Design review of a minibinder against a K Homology domain-containing protein

The starting design was a 69-residue minibinder of four helices, modelled against a largely helical face of a K Homology domain-containing protein from Euteleostomi.

Target sequence: MILTLLCFFSFVSAGLDASAQTTSHELTIPNDLIGCIIGRQGAKINEIRQMSGAQIKIANPVEGSTDRQVTITGSAASISLAQYLINVRLSSETGGMGSS

Starting design: SNLRQKRAARVLRNAMRIAGINDKEVDKILDKFAKDEKLSKEELKKLKKMIHKLFTEHPKALREGAKQA

Backbone model:
């Protein structure tokens, strides 16, 4: 009963409740910088998830690629907060990347 | 998604309380964020500034606030 209701809300509510406005934003981050966003044992990325309310997925390494794909999913506000916090981490580790 | 935003709002409100920060504007913004109401650019900017302040000046309050959420 509860599981059926939750599954129904997850799939049907997203289709019926267009006001939820959940979208995805993708970025690519160099392999040598992704570690500073993840942090030891994932501690930093978990903080970003908790403070932003966003779902954040970091793709597995791709052979031949120098970058990792990061997907941020949530409301516009959650995505903006997660993006901000990622940029803060990148800026503090690299002394500024030049663009944001 | 709304549950994650509600938890995020609790984390930030807990951290503000632990840090001794009283800011009625941010409290109202957190209420809107928890309800998944649309935030204006100005409201979002204020929220980002508070998060940055907590992260830089009160990191222990953020960690404790997350544990209490």
């Amino acid at each position: 009963m509860i599981l059926t209701l939750l599954c129904f809300f997850s799939f049907v509510s997203a289709g019926l409740d267009a006001s939820a406005q959940t979208t995805s934003h993708e970025l690519t981050i160099p392999n040598d910088l992704i570690g500073c966003i993840i942090g030891r044992q994932g501690a930093k990325i978990n903080e970003i998830r908790q403070m932003s309310g966003a779902q954040i997925k970091i793709a597995n390494p791709v052979e031949g690629s120098t970058d990792r794909q990061v997907t941020i999913t949530g409301s516009a506000a959650s995505i903006s907060l997660a993006q901000y916090l990622i940029n803060v981490r990148l800026s503090s580790e690299t002394g500024g990347m030049g663009s944001s | 998604s709304n549950l994650r935003q509600k938890r995020a709002a609790r984390v930030l409100r807990n951290a503000m309380r632990i840090a001794g920060i009283n800011d009625k504007e941010v409290d109202k913004i957190l209420d809107k964020f928890a309800k998944d109401e649309k935030l204006s650019k100005e409201e979002l900017k204020k929220l980002k500034k508070m998060i940055h302040k907590l992260f830089t000046e009160h990191p222990k309050a953020l960690r404790e606030g997350a544990k209490q959420a």

Binder helix 3 supplied most of the interface. Its L44, L47, K48 and I51 gathered around target L81, joined by F33 from helix 2. Binder K48 also hydrogen-bonded to target S80, and binder H52 lay against target Y84 and V88. Elsewhere, binder A8 and L62 met target M51, binder R4 rested on target G53, and binder Q5 hydrogen-bonded to target S75. Binding was never measured; all structures and outcomes here are computed predictions. Every mutation is in the binder.

1. Carrying L12→H, the binder was predicted to bind far worse than the starting design. L12, in helix 1, had only grazed target M51, whereas the histidine brushed target Y84 in a different binding pose. So slight a contact hardly explains the loss, but the leucine may have supported the binder's own helix packing in a way the more polar ring could not. The starting design remained the current lead.

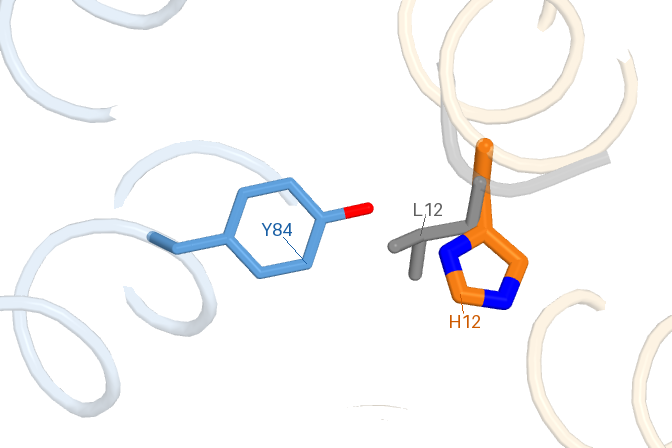
L12→H near target Y84, with the old binder overlaid on the new pose, the old side chain in gray, the new one in orange and the target residue in blue. These views use one predicted model apiece and draw its polar contacts as dashes; the text goes by what most predictions agree on, which may be fewer bonds.

2. I51→L likely favored complex formation, with better predicted binding than the current lead. In helix 3, the isoleucine had contacted target L81 and L85; leucine kept both and also reached target M51. The two side chains are the same size, but leucine branches farther from the backbone, which probably helped it span this hydrophobic patch. The variant became the current lead.

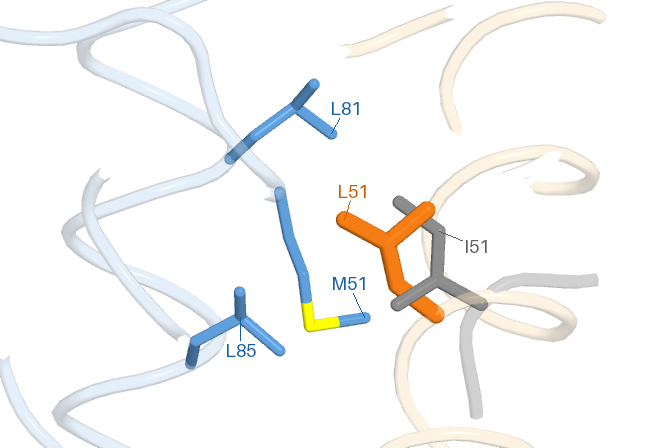
I51→L with target M51, L81 and L85.

3. Under Q5→N, predicted affinity for the target went down sharply. The helix 1 glutamine had hydrogen-bonded to target S75, but asparagine found no stable partner. The pose shifted, and binder L51 lost its contact with target L85. Asparagine carries the same amide on a chain one carbon shorter, suggesting that reach mattered here. The mutation was dropped.

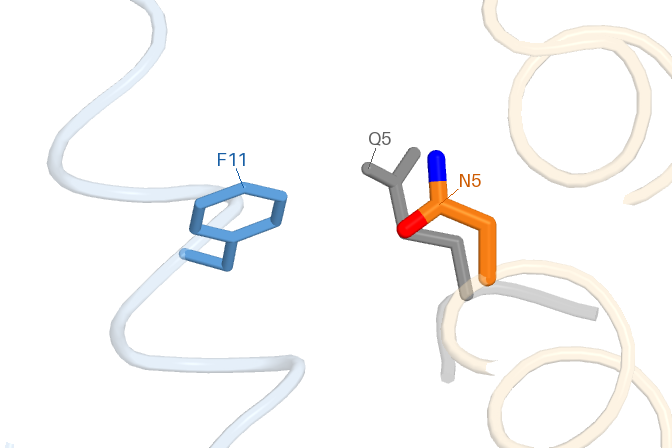
Q5→N with target F11, the old binder overlaid on the new pose.

4. With F33→N installed, the design was expected to be a far inferior binder. The helix 2 phenylalanine had covered target A77 and L81, and the variant could not be placed reliably on the target. A small polar amide was presumably a poor substitute for a broad ring against these nonpolar side chains. F33 was retained.

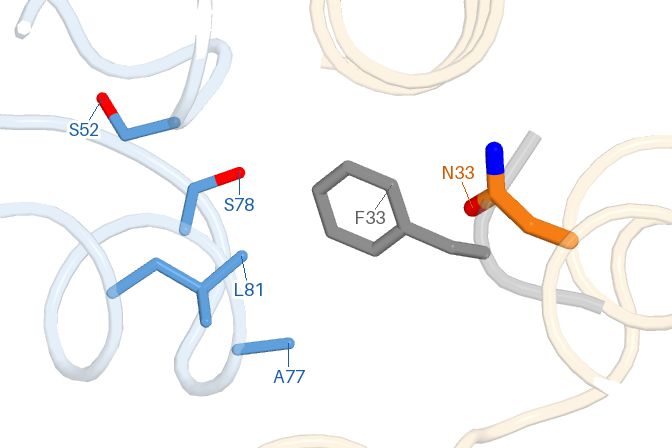
F33→N overlaid on the earlier pose, with target S52, A77, S78 and L81.

5. The modelled grip of the L47→K variant loosened greatly. L47, in helix 3, had leaned on target L81; the lysine made no lasting contact, and the binder adopted another pose. The likely cause was the cost of burying a charge in the hydrophobic cluster around that target leucine. The current lead stood.

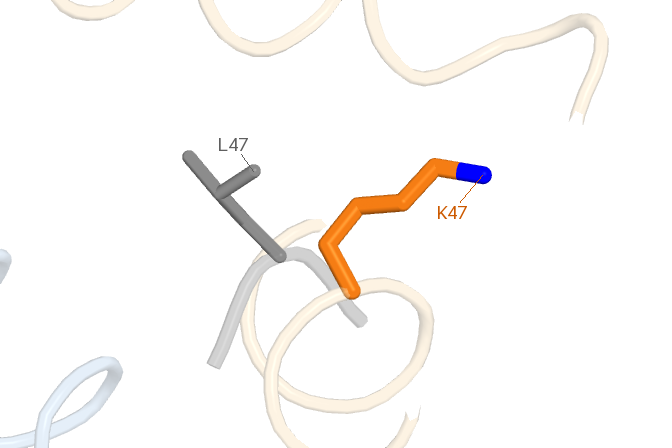
L47→K, the old binder overlaid on the new pose, with no target residue near enough to draw.

6. Carrying F33→H/K48→E/L51→Q, the binder was computed to bind far worse than the current lead. All three original residues had touched target L81, with binder K48 also bonding to target S80 and binder L51 reaching target M51 and L85. No dependable pose emerged. Making two hydrophobic positions more polar while reversing a charge plausibly disrupted the center of the interface, though the individual effects could not be separated. None was kept.

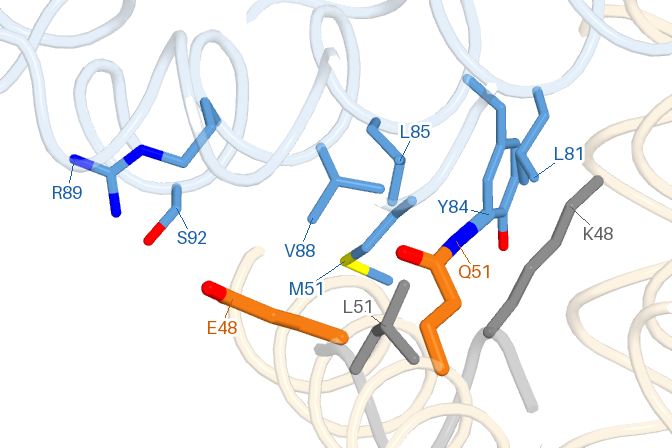
L51→Q and K48→E with target M51, L81, Y84, L85, V88, R89 and S92.

7. F33→G likely disfavored complex formation, by a large predicted margin. Glycine removed the side chain that had met target A77 and L81, leaving the binder's placement uncertain, and it may also have destabilized helix 2. Together with round 4, this suggested a need for nonpolar bulk here, and the phenylalanine stayed.

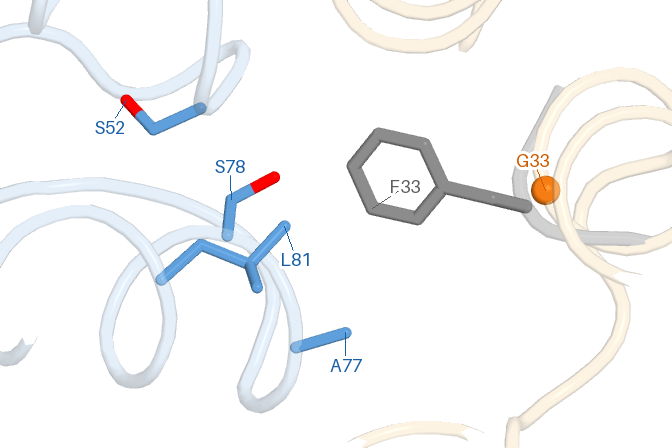
F33→G overlaid on the earlier pose, with target S52, A77, S78 and L81.

8. Under A66→D, computed affinity fell steeply. The alanine, in helix 4, had only skimmed target Q50, yet the aspartate variant had no well-defined pose. The contacts alone do not account for this. A carboxylate may have been hard to accommodate so near the target or the binder's other helices. The mutation was discarded.

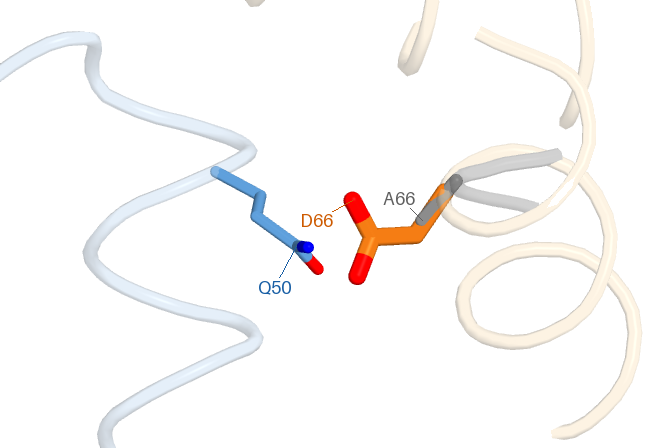
A66→D overlaid on the earlier pose, with target Q50.

9. With K6→R/T56→D/L62→V installed, the design was predicted to be a superior binder. Position 6, in helix 1, had no consistent target contact before or after, and position 56, in helix 3, stayed at the fringe of target V88. In helix 4, valine kept the leucine's contact with target M51 and added target E47. Elsewhere, binder H52 gained a hydrogen bond to target Y84, binder F55 met target E47, and binder A66 settled against target Q50, while binder A8 eased away from target M51. The smaller valine may have let helices 3 and 4 sit closer to the target, but no mutation was tested alone. All three passed into the current lead.

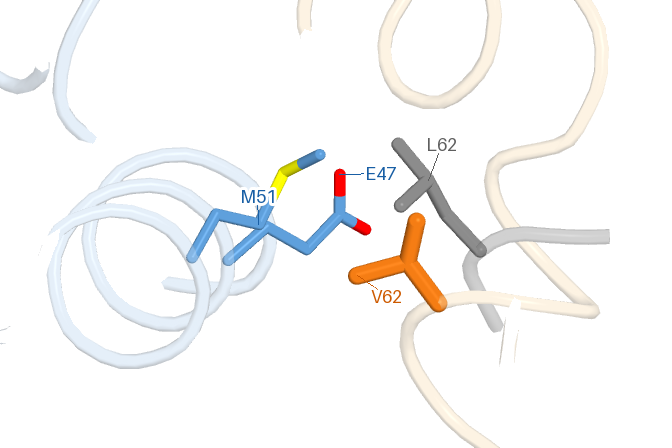
L62→V with target E47 and M51.

10. The predicted grip of the L12→F/V62→M/R63→I variant slackened severely. In the current lead, L12 and V62 both rested on target M51, and R63, in helix 4, formed a salt bridge with target E47. The variant yielded no trustworthy pose. Larger side chains may have crowded the target methionine, and isoleucine could not supply the charge pair; either or both could have been responsible. The set was rejected.

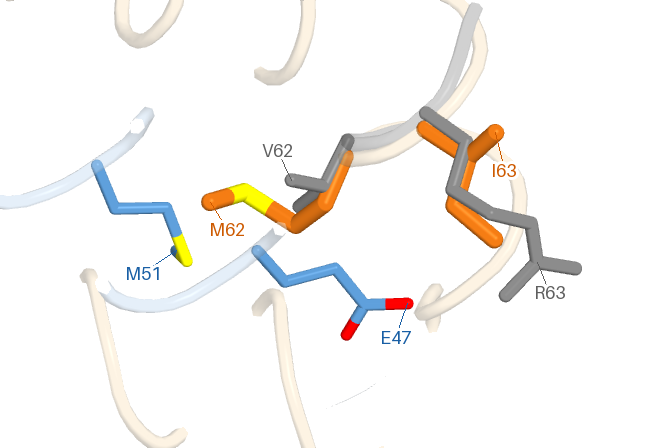
V62→M and R63→I overlaid on the earlier pose, with target E47 and M51.

11. Carrying Q5→M/R63→G/A66→V, the binder was expected to bind worse than the current lead. Methionine still touched target S75 but lacked the hydrogen bond, and glycine gave up the salt bridge to target E47. V66 reached target E47 as well as Q50. Binder A8 and V11 gained contact with target M51, while binder F55 lost target V88 and R89. The added packing apparently did not repay the lost interactions, and the mutations were not carried forward.

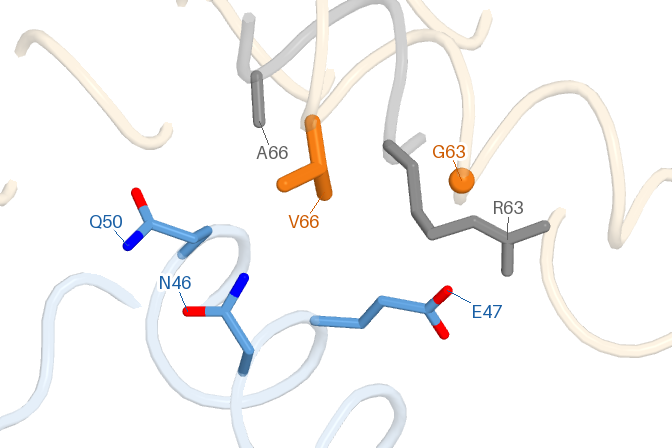
A66→V and R63→G with target N46, E47 and Q50.

12. R6→K/K48→S/V62→I was predicted to disfavor complex formation strongly. R6 had no regular partner on the target, K48 had engaged target S80 and Y84, and V62 had lain against target E47 and M51. The variant's position could not be resolved. Shortening the lysine was the most drastic chemical change, but this round alone could not assign the loss to it. The current lead was unchanged.

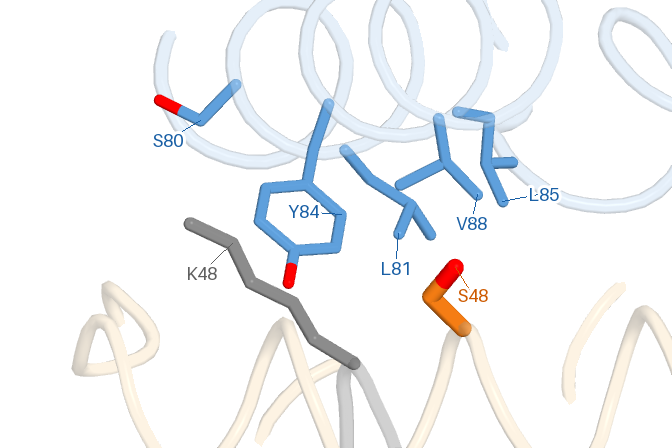
K48→S with target S80, L81, Y84, L85 and V88.

13. Under A8→V/L12→E/F55→W, modelled affinity dropped a long way. F55, in helix 3, had nestled among target K44, E47, I48, M51, L85, V88 and R89. In helix 1, A8 had lightly touched target Q50 through G53, and L12 had contacted target M51. No reliable pose remained. Tryptophan and valine may have been too bulky, and glutamate would have put a charge beside the target methionine. All three were dropped.

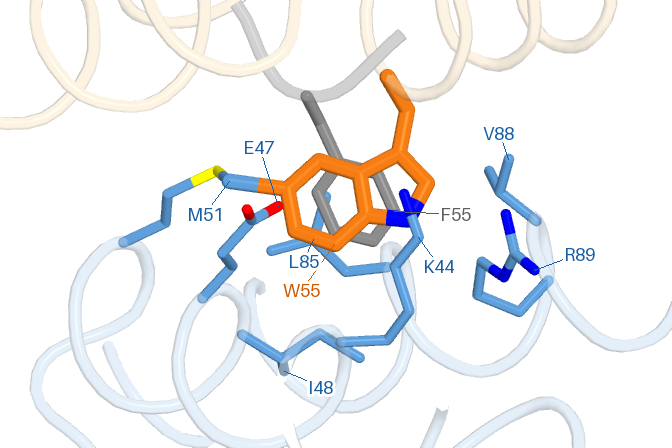
F55→W with target K44, E47, I48, M51, L85, V88 and R89.

14. With K48→S installed alone, the design was computed to be a much poorer binder. Serine kept a contact with target Y84 but lost both the hydrogen bond and the packing with target S80. The pose moved, separating binder F55 from target V88 and binder A66 from target Q50. Lysine's length probably let it lie along the tyrosine while its amine reached the target serine. This mutation could by itself have accounted for round 12, and K48 stayed.

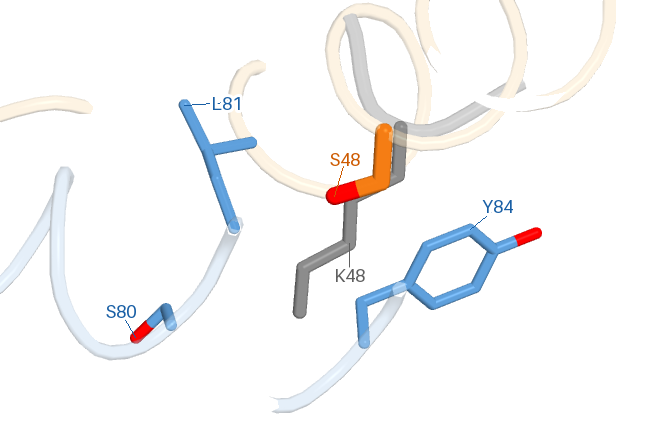
K48→S with target S80, L81 and Y84.

15. The computed grip of the K48→S/F55→I/P59→S variant loosened drastically. K48 had bonded to target S80, F55 had filled the pocket around target I48 and L85, and P59, in helix 4, had just brushed target K44 and E47. The variant had no convincing placement. Because K48→S was so damaging alone, little could be learned about the other two mutations. None was adopted.

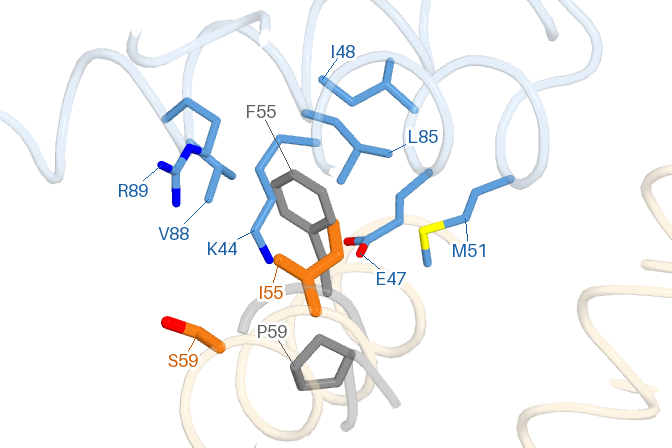
F55→I and P59→S overlaid on the earlier pose, with target K44, E47, I48, M51, L85, V88 and R89.

16. Carrying D56→I, the binder was predicted to bind much like the current lead. Isoleucine turned a glancing contact with target V88 into a fuller one, and binder K48 regained target L81, but binder H52 lost its hydrogen bond to target Y84. These changes may have roughly cancelled. D56 was kept.

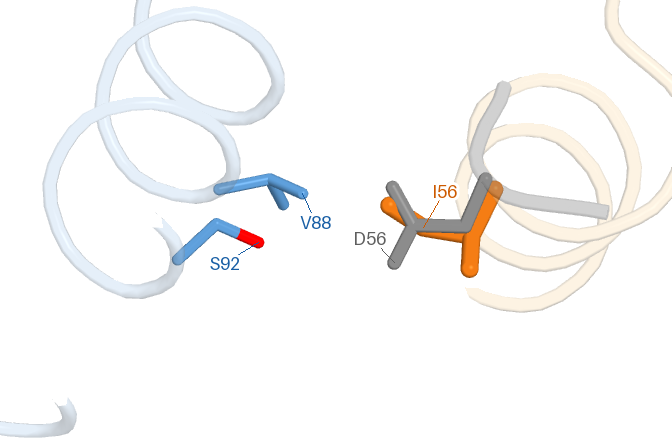
D56→I with target V88 and S92.

The best design overall came from round 9 and carried K6→R/I51→L/T56→D/L62→V. It was predicted to bind far better than the starting design, with a confidently modelled interface.

Final design: SNLRQRRAARVLRNAMRIAGINDKEVDKILDKFAKDEKLSKEELKKLKKMLHKLFDEHPKAVREGAKQA

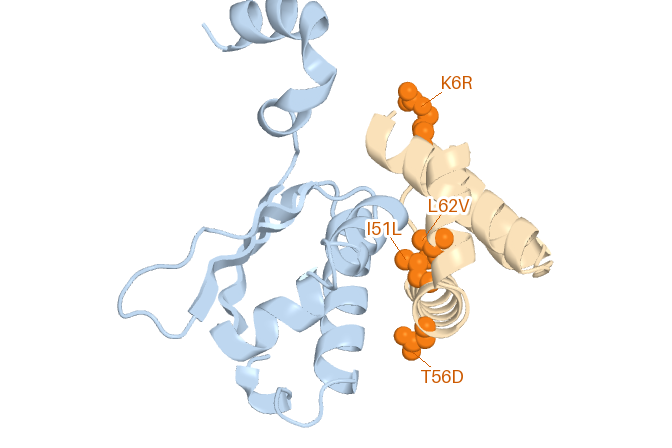
The final complex, with the target in pale blue, the binder in pale orange and side chains that differ from the start as orange spheres.

For this target, the predictions favor a hydrophobic center over target M51, L81 and L85. On the binder, that means a large nonpolar ring at 33, leucine at 47, and leucine rather than isoleucine at 51. Binder L12, L54 and V62 surround target M51, while F55 fills the adjoining pocket. The apparent preferences for phenylalanine at 55 and a compact side chain at 62 rest only on combined mutations.

Around that center, the predictions favor polar side chains with enough reach: glutamine at 5 for target S75 and lysine at 48 for target S80. Less direct evidence supports histidine at 52 for target Y84 and arginine at 63 for target E47. Binder position 56 accepts either aspartate or isoleucine. The predictions argue against shortening binder residues 5 or 48, stripping bulk from 33, placing polar or charged groups at 12, 33 or 47, and replacing the alanine at 66 with an acid.